# Designing a minibinder against RecX

The target was the regulatory protein RecX from Desulfuromonadia, or possibly one domain of it. Its site was a mostly helical surface of leucine and aromatic side chains mixed with polar and charged groups, which a 74-residue minibinder met with its first and third helices. All structures and binding effects here were predicted by computation, and no binder was made or tested.

Target sequence: MAREVDSSMHSRPERRRDPLSTALDILSRRDHSEAELARKLRSRGVDAGEIDRIVARLREFGYLDDRRVACRLAESALAQGKMVGARLRVELRRRGIPPELAEEALAQAAAGCDERALVGDLLARKFPGFDPAVADPREKRRVVGWFQRRGFGLSAILEALRCPVDE

Starting binder: GISKKEILVRLFIRIAIALKRMVMDIKRHGRSEKERRIIKKLVEAVLKAMESLGDDDEDIEDIERYLEAILREL

Every change was made in the binder, and each design was built on and compared with the incumbent, the best design so far.

## 1. Position 13

The change p.Ile13Leu, in helix 1, was predicted to be neutral. Isoleucine had packed against target Phe61 and Tyr63, whereas leucine kept Phe61 and exchanged Tyr63 for Leu24. Either hydrophobic shape apparently suited this patch, and the incumbent stayed.

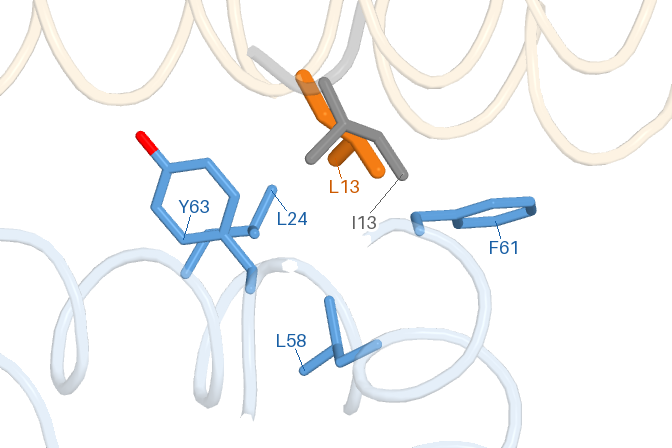
The p.Ile13Leu change beside target Leu24, Leu58, Phe61 and Tyr63, with the old side chain gray, the new one orange and target residues blue. Each close-up shows one of several predicted models, with close polar atoms joined by dashes; some don't hold up in repeat predictions, and the text doesn't count them.

## 2. Position 10

In helix 1, p.Arg10Ile ranked level with the incumbent and was not kept. Arginine's hydrogen bond to the target Glu60 backbone disappeared, but isoleucine still lay against target Phe61, added packing on Tyr63 and retained the backbone hydrogen bond to it. The positive charge seemed dispensable.

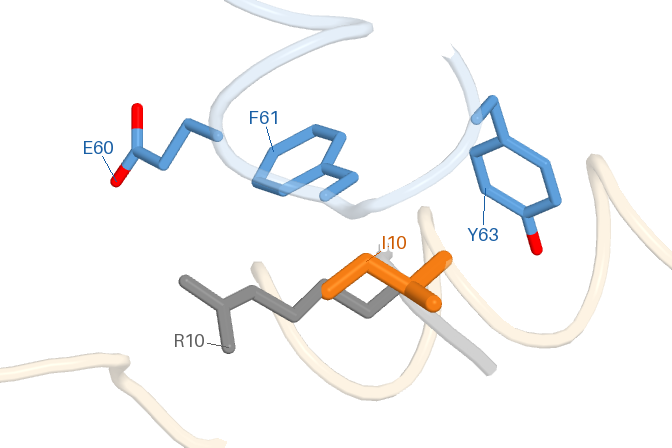
The p.Arg10Ile change with target Glu60, Phe61 and Tyr63.

## 3. Positions 6, 14 and 65

Together, p.Glu6Lys, p.Arg14Tyr and p.Arg65Gln were predicted to be harmless but no improvement. In helix 1, Lys6 turned a like-charge encounter with target Glu60 into a salt bridge, while Tyr14 preserved arginine's contacts with target Tyr63. In helix 3, Gln65 gave up the salt bridge to target Asp18. Gains and losses may have cancelled, and none of the changes was kept.

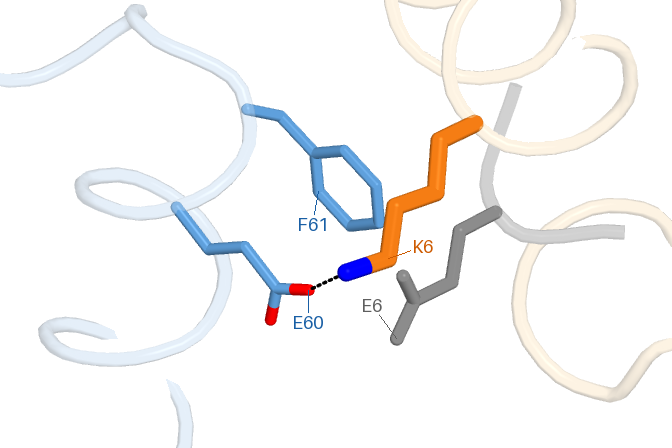
The p.Glu6Lys change with target Glu60 and Phe61.

## 4. Position 66

The helix 3 change p.Tyr66Arg was predicted to destabilize the complex and was dropped. Tyrosine had rested on target Ser21, Leu24 and Asp25, hydrogen-bonding to the last. With arginine, the binder could not be placed reliably. A flexible cation, even near an aspartate, was probably a poor substitute for a flat ring.

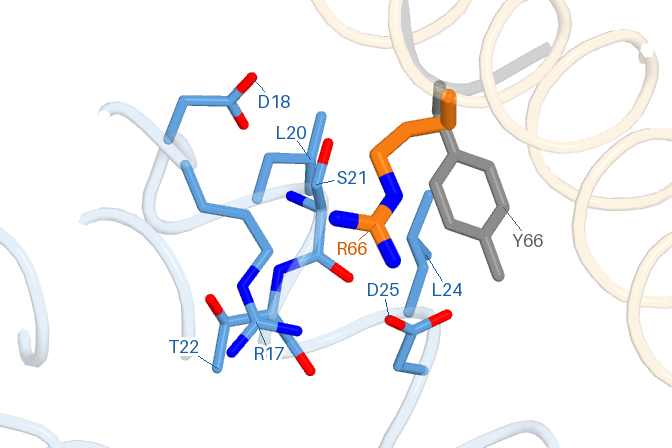
The p.Tyr66Arg variant laid onto the earlier pose, with target Ser21, Leu24, Asp25 and their neighbours.

## 5. Position 66

With p.Tyr66Phe, the design ranked better and became the incumbent. Phenylalanine covered the same three target residues without the hydrogen bond to Asp25. This suggested that ring packing mattered most, and that the hydroxyl may not have repaid the cost of shedding water.

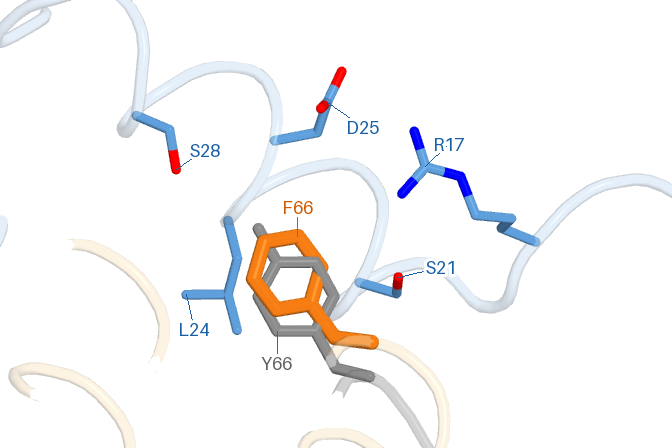
The p.Tyr66Phe change with target Arg17, Ser21, Leu24, Asp25 and Ser28.

## 6. Positions 17, 63 and 66

A design combining p.Ile17Val, p.Ile63Leu and p.Phe66Tyr was expected to be a much weaker binder and was discarded. Ile17, in helix 1, had packed against target Leu24, Ser28 and Tyr63, while Ile63, in helix 3, had grazed target Leu20 and Leu24. No dependable pose emerged. Restoring the hydroxyl at 66 undid the previous gain and valine may have left a gap, but their shares could not be separated from that of Leu63.

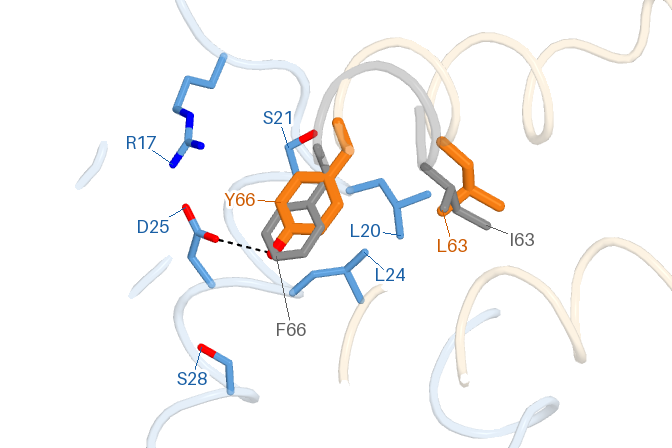
The p.Phe66Tyr and p.Ile63Leu changes near target Leu20, Ser21, Leu24 and Asp25.

## 7. Position 62

In helix 3, p.Asp62Gln was predicted to stabilize the complex greatly, giving a new incumbent. Aspartate had placed a negative charge beside target Asp18. Glutamine removed that repulsion, kept the packing on target Asp18 and Leu20, and hydrogen-bonded to the backbone of Leu20 and Ser21. Binder Ile63 also settled against Leu20. A long, neutral amide appeared well matched to this spot.

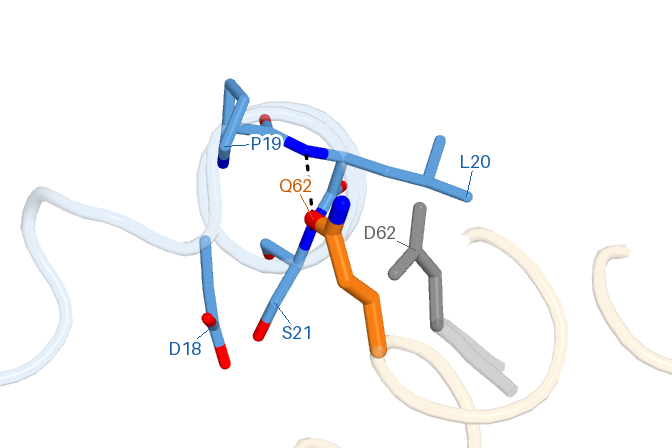
The p.Asp62Gln change with target Asp18, Pro19, Leu20 and Ser21.

## 8. Position 66

The change p.Phe66Leu ranked far worse and was rejected. Leucine touched target Leu20 and Ser21, abandoning the ring's contacts with Leu24 and Asp25. The pose shifted, and binder Arg21 lost its hydrogen bond to the target Leu27 backbone. Hydrophobicity alone was apparently insufficient without an aromatic face.

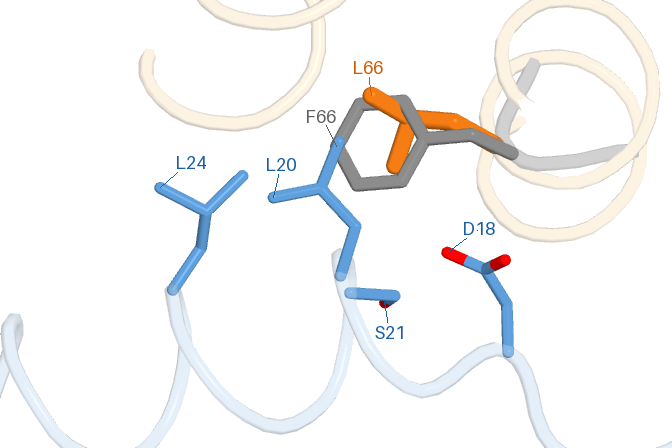
The p.Phe66Leu change, with the old binder laid onto the new pose, beside target Asp18, Leu20, Ser21 and Leu24.

## 9. Position 21

Shortening a helix 1 side chain through p.Arg21Lys was predicted to be neutral, so arginine stayed. Lysine still packed on target Ser28 but lacked arginine's hydrogen bonds to the backbone of Leu27 and Ser28. Those bonds seemed to contribute little.

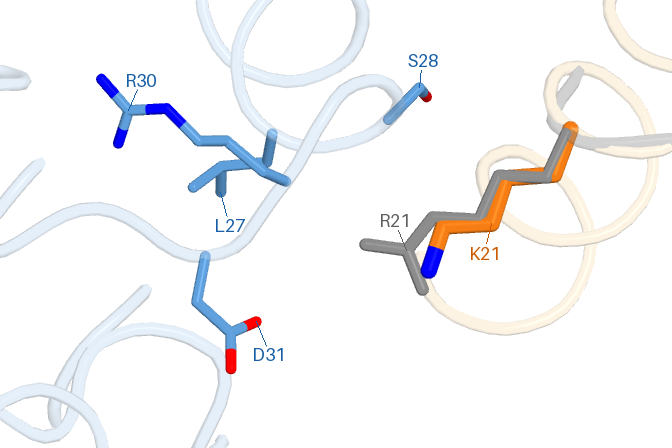
The p.Arg21Lys change with target Leu27, Ser28, Arg30 and Asp31.

## 10. Position 62

The change p.Gln62Asn was predicted to be strongly deleterious and was not adopted. Asparagine kept the packing on target Asp18 and Leu20, but only a backbone hydrogen bond with Ser21 stood in for glutamine's bonds to Leu20 and Ser21. Because both amides are uncharged, glutamine's advantage probably depended on its extra methylene of reach.

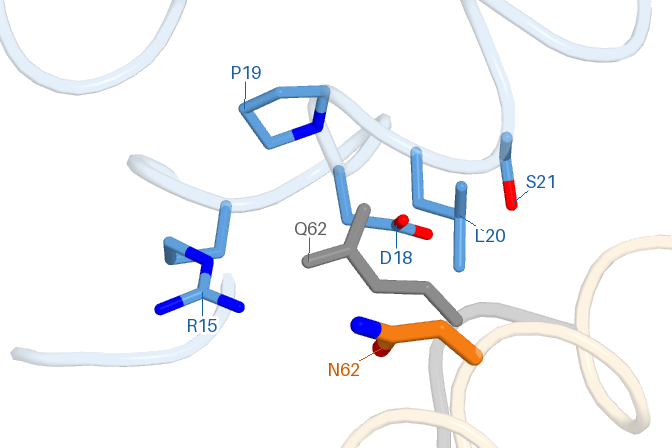
The p.Gln62Asn change with target Arg15, Asp18, Pro19, Leu20 and Ser21.

## 11. Positions 6, 10 and 66

Combined, p.Glu6Arg, p.Arg10Met and p.Phe66Leu were predicted to destabilize the complex severely, leaving the incumbent in place. There, Glu6 formed a salt bridge with target Arg57 and Arg10 lay against target Phe61, but the variant had no trustworthy pose. Leu66 had already fared very poorly alone and was the likeliest cause, leaving the other two changes unresolved.

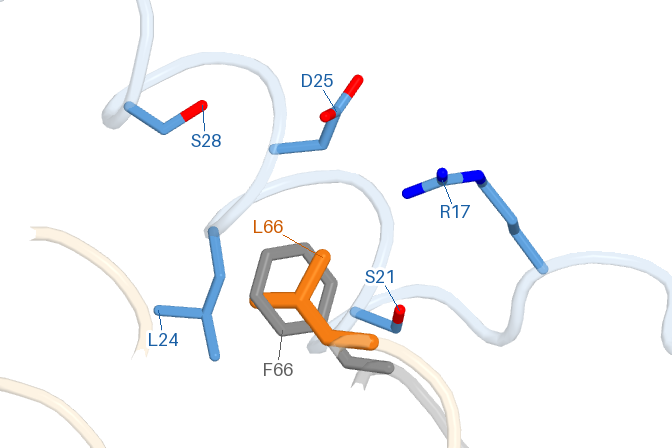
The p.Phe66Leu change with target Arg17, Ser21, Leu24, Asp25 and Ser28.

## 12. Position 24

In helix 1, p.Met24Asn ranked about the same and was not carried forward. Methionine had leaned on target Ser28 and Arg29, whereas the shorter, polar asparagine only brushed Ser28. This peripheral packing appeared expendable.

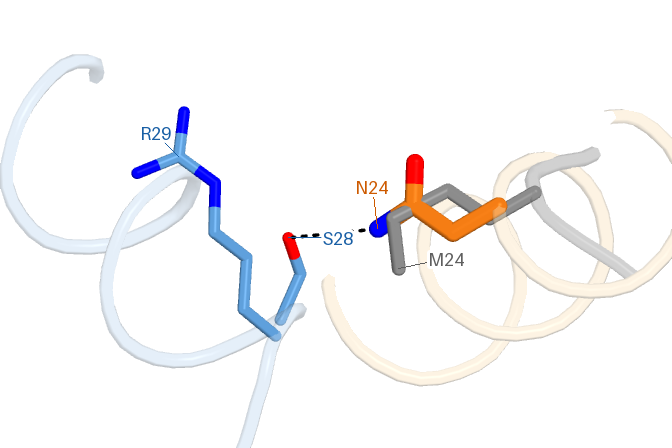
The p.Met24Asn change with target Ser28 and Arg29.

## 13. Positions 20, 21 and 65

The trio p.Lys20Arg, p.Arg21His and p.Arg65Lys was predicted to be very harmful and was set aside. Arg20, in helix 1, kept the salt bridge to target Asp25 but approached the like-charged target Arg29. His21 lost the hydrogen bonds to the target backbone and scarcely reached Ser28, and Lys65 lost the salt bridge to target Asp18. Several losses may have accumulated, but no single change could be blamed.

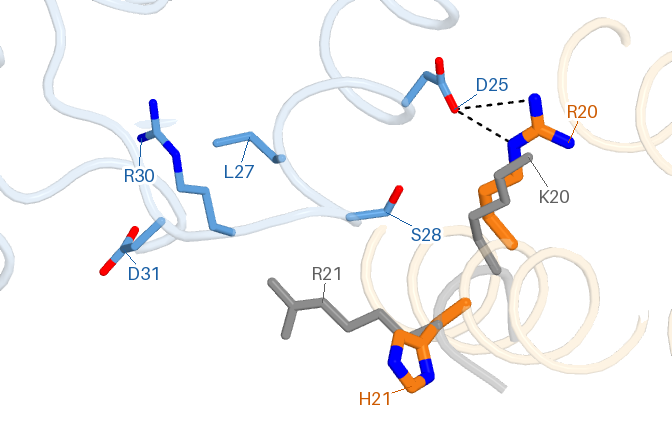
The p.Lys20Arg and p.Arg21His changes with target Asp25, Leu27, Ser28, Arg30 and Asp31.

## 14. Position 10

The predicted effect of p.Arg10His was neutral, and the incumbent stood. Histidine packed against target Phe61 and Tyr63, although the backbone hydrogen bond to Tyr63 was gone. As with isoleucine, covering Phe61 seemed to be enough.

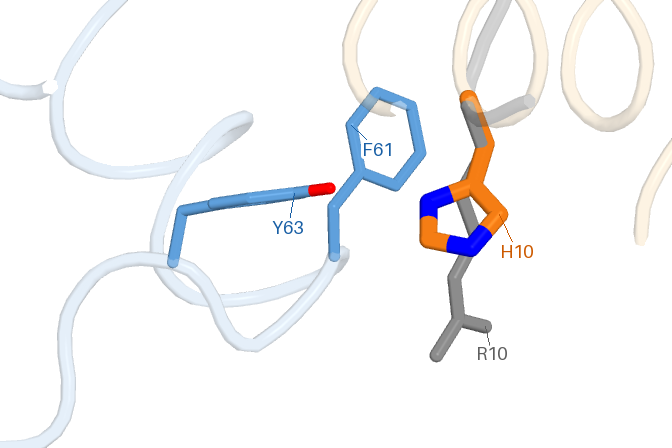
The p.Arg10His change with target Phe61 and Tyr63.

## 15. Position 20

Reversing a charge with p.Lys20Asp gave a design expected to bind far more weakly, and it was discarded. Lysine had paired with target Asp25 and packed on Ser28. The variant adopted a different pose, in which aspartate paired with target Arg162. Repulsion from Asp25 plausibly disfavored the original arrangement, and the new salt bridge did not compensate.

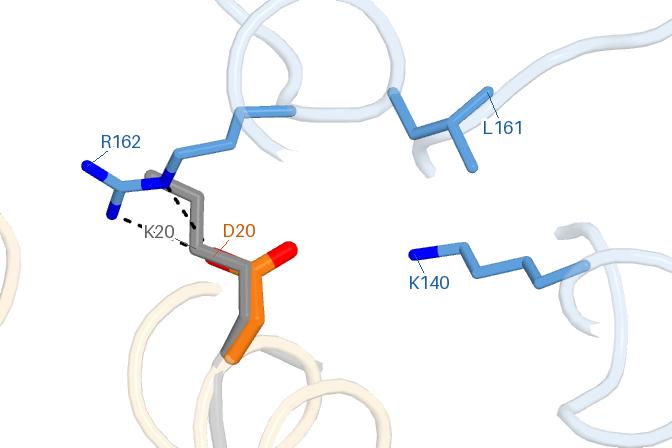
The p.Lys20Asp change, with the old binder laid onto the new pose, beside target Lys140, Leu161 and Arg162.

## 16. Positions 2, 10 and 14

Jointly, p.Ile2Phe, p.Arg10Met and p.Arg14Gly were predicted to be beneficial, and all three entered the incumbent. In the N-terminal loop, Phe2 packed on target Glu60 and Phe61, where isoleucine had made no lasting contact. Met10 preserved arginine's contacts, and Gly14 lost packing on target Tyr63 but kept the backbone hydrogen bond. Binder Ile17 also gained target Leu27. Added nonpolar contact might explain the improvement, but no change was isolated.

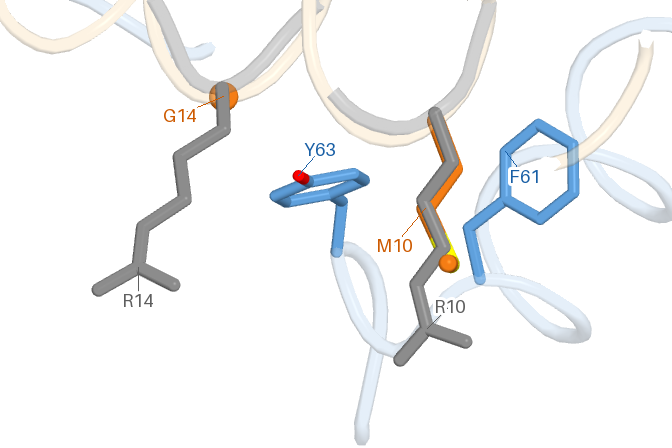
The p.Arg10Met and p.Arg14Gly changes with target Phe61 and Tyr63.

## 17. Positions 17, 23 and 24

The helix 1 changes p.Ile17Leu, p.Val23Ala and p.Met24Ile together ranked no better or worse and were not kept. Leu17 added target Ser28 and Tyr63 to its contacts with Leu24 and Leu27, while Ile24 only skimmed target Ser28 and Arg29. Neither residue at position 23 engaged the target steadily. The packing changes may have offset one another.

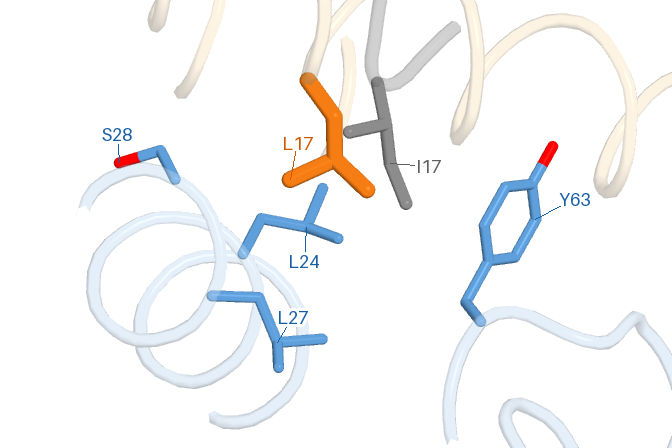
The p.Ile17Leu change with target Leu24, Leu27, Ser28 and Tyr63.

## What the target favored

Design 16 was the best overall, ranking far better than the start with a confidently predicted interface. It carried p.Ile2Phe, p.Arg10Met, p.Arg14Gly, p.Asp62Gln and p.Tyr66Phe.

Final binder: GFSKKEILVMLFIGIAIALKRMVMDIKRHGRSEKERRIIKKLVEAVLKAMESLGDDDEDIEQIERFLEAILREL

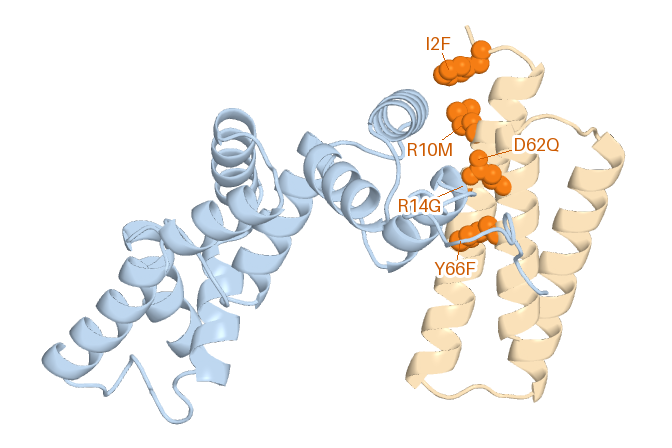
The final complex, with the target pale blue, the binder pale orange and side chains differing from the start as orange spheres.

The predictions most clearly favored two features of binder helix 3: phenylalanine at 66, over target Ser21, Leu24 and Asp25, and glutamine at 62, long enough to reach the backbone of target Leu20 and Ser21. In helix 1 they favored lysine at 20, opposite target Asp25. Nonpolar binder residues at 2, 9, 10, 13 and 17 covered the patch formed by target Leu24, Leu27, Phe61 and Tyr63, while Asp59 and Arg65 supplied salt bridges whose individual value was not established.

Binder positions 10, 13, 21 and 24 tolerated the single changes tried. The predictions argued against leucine or arginine at 66, the shorter aspartate or asparagine at 62, and a negative charge at 20.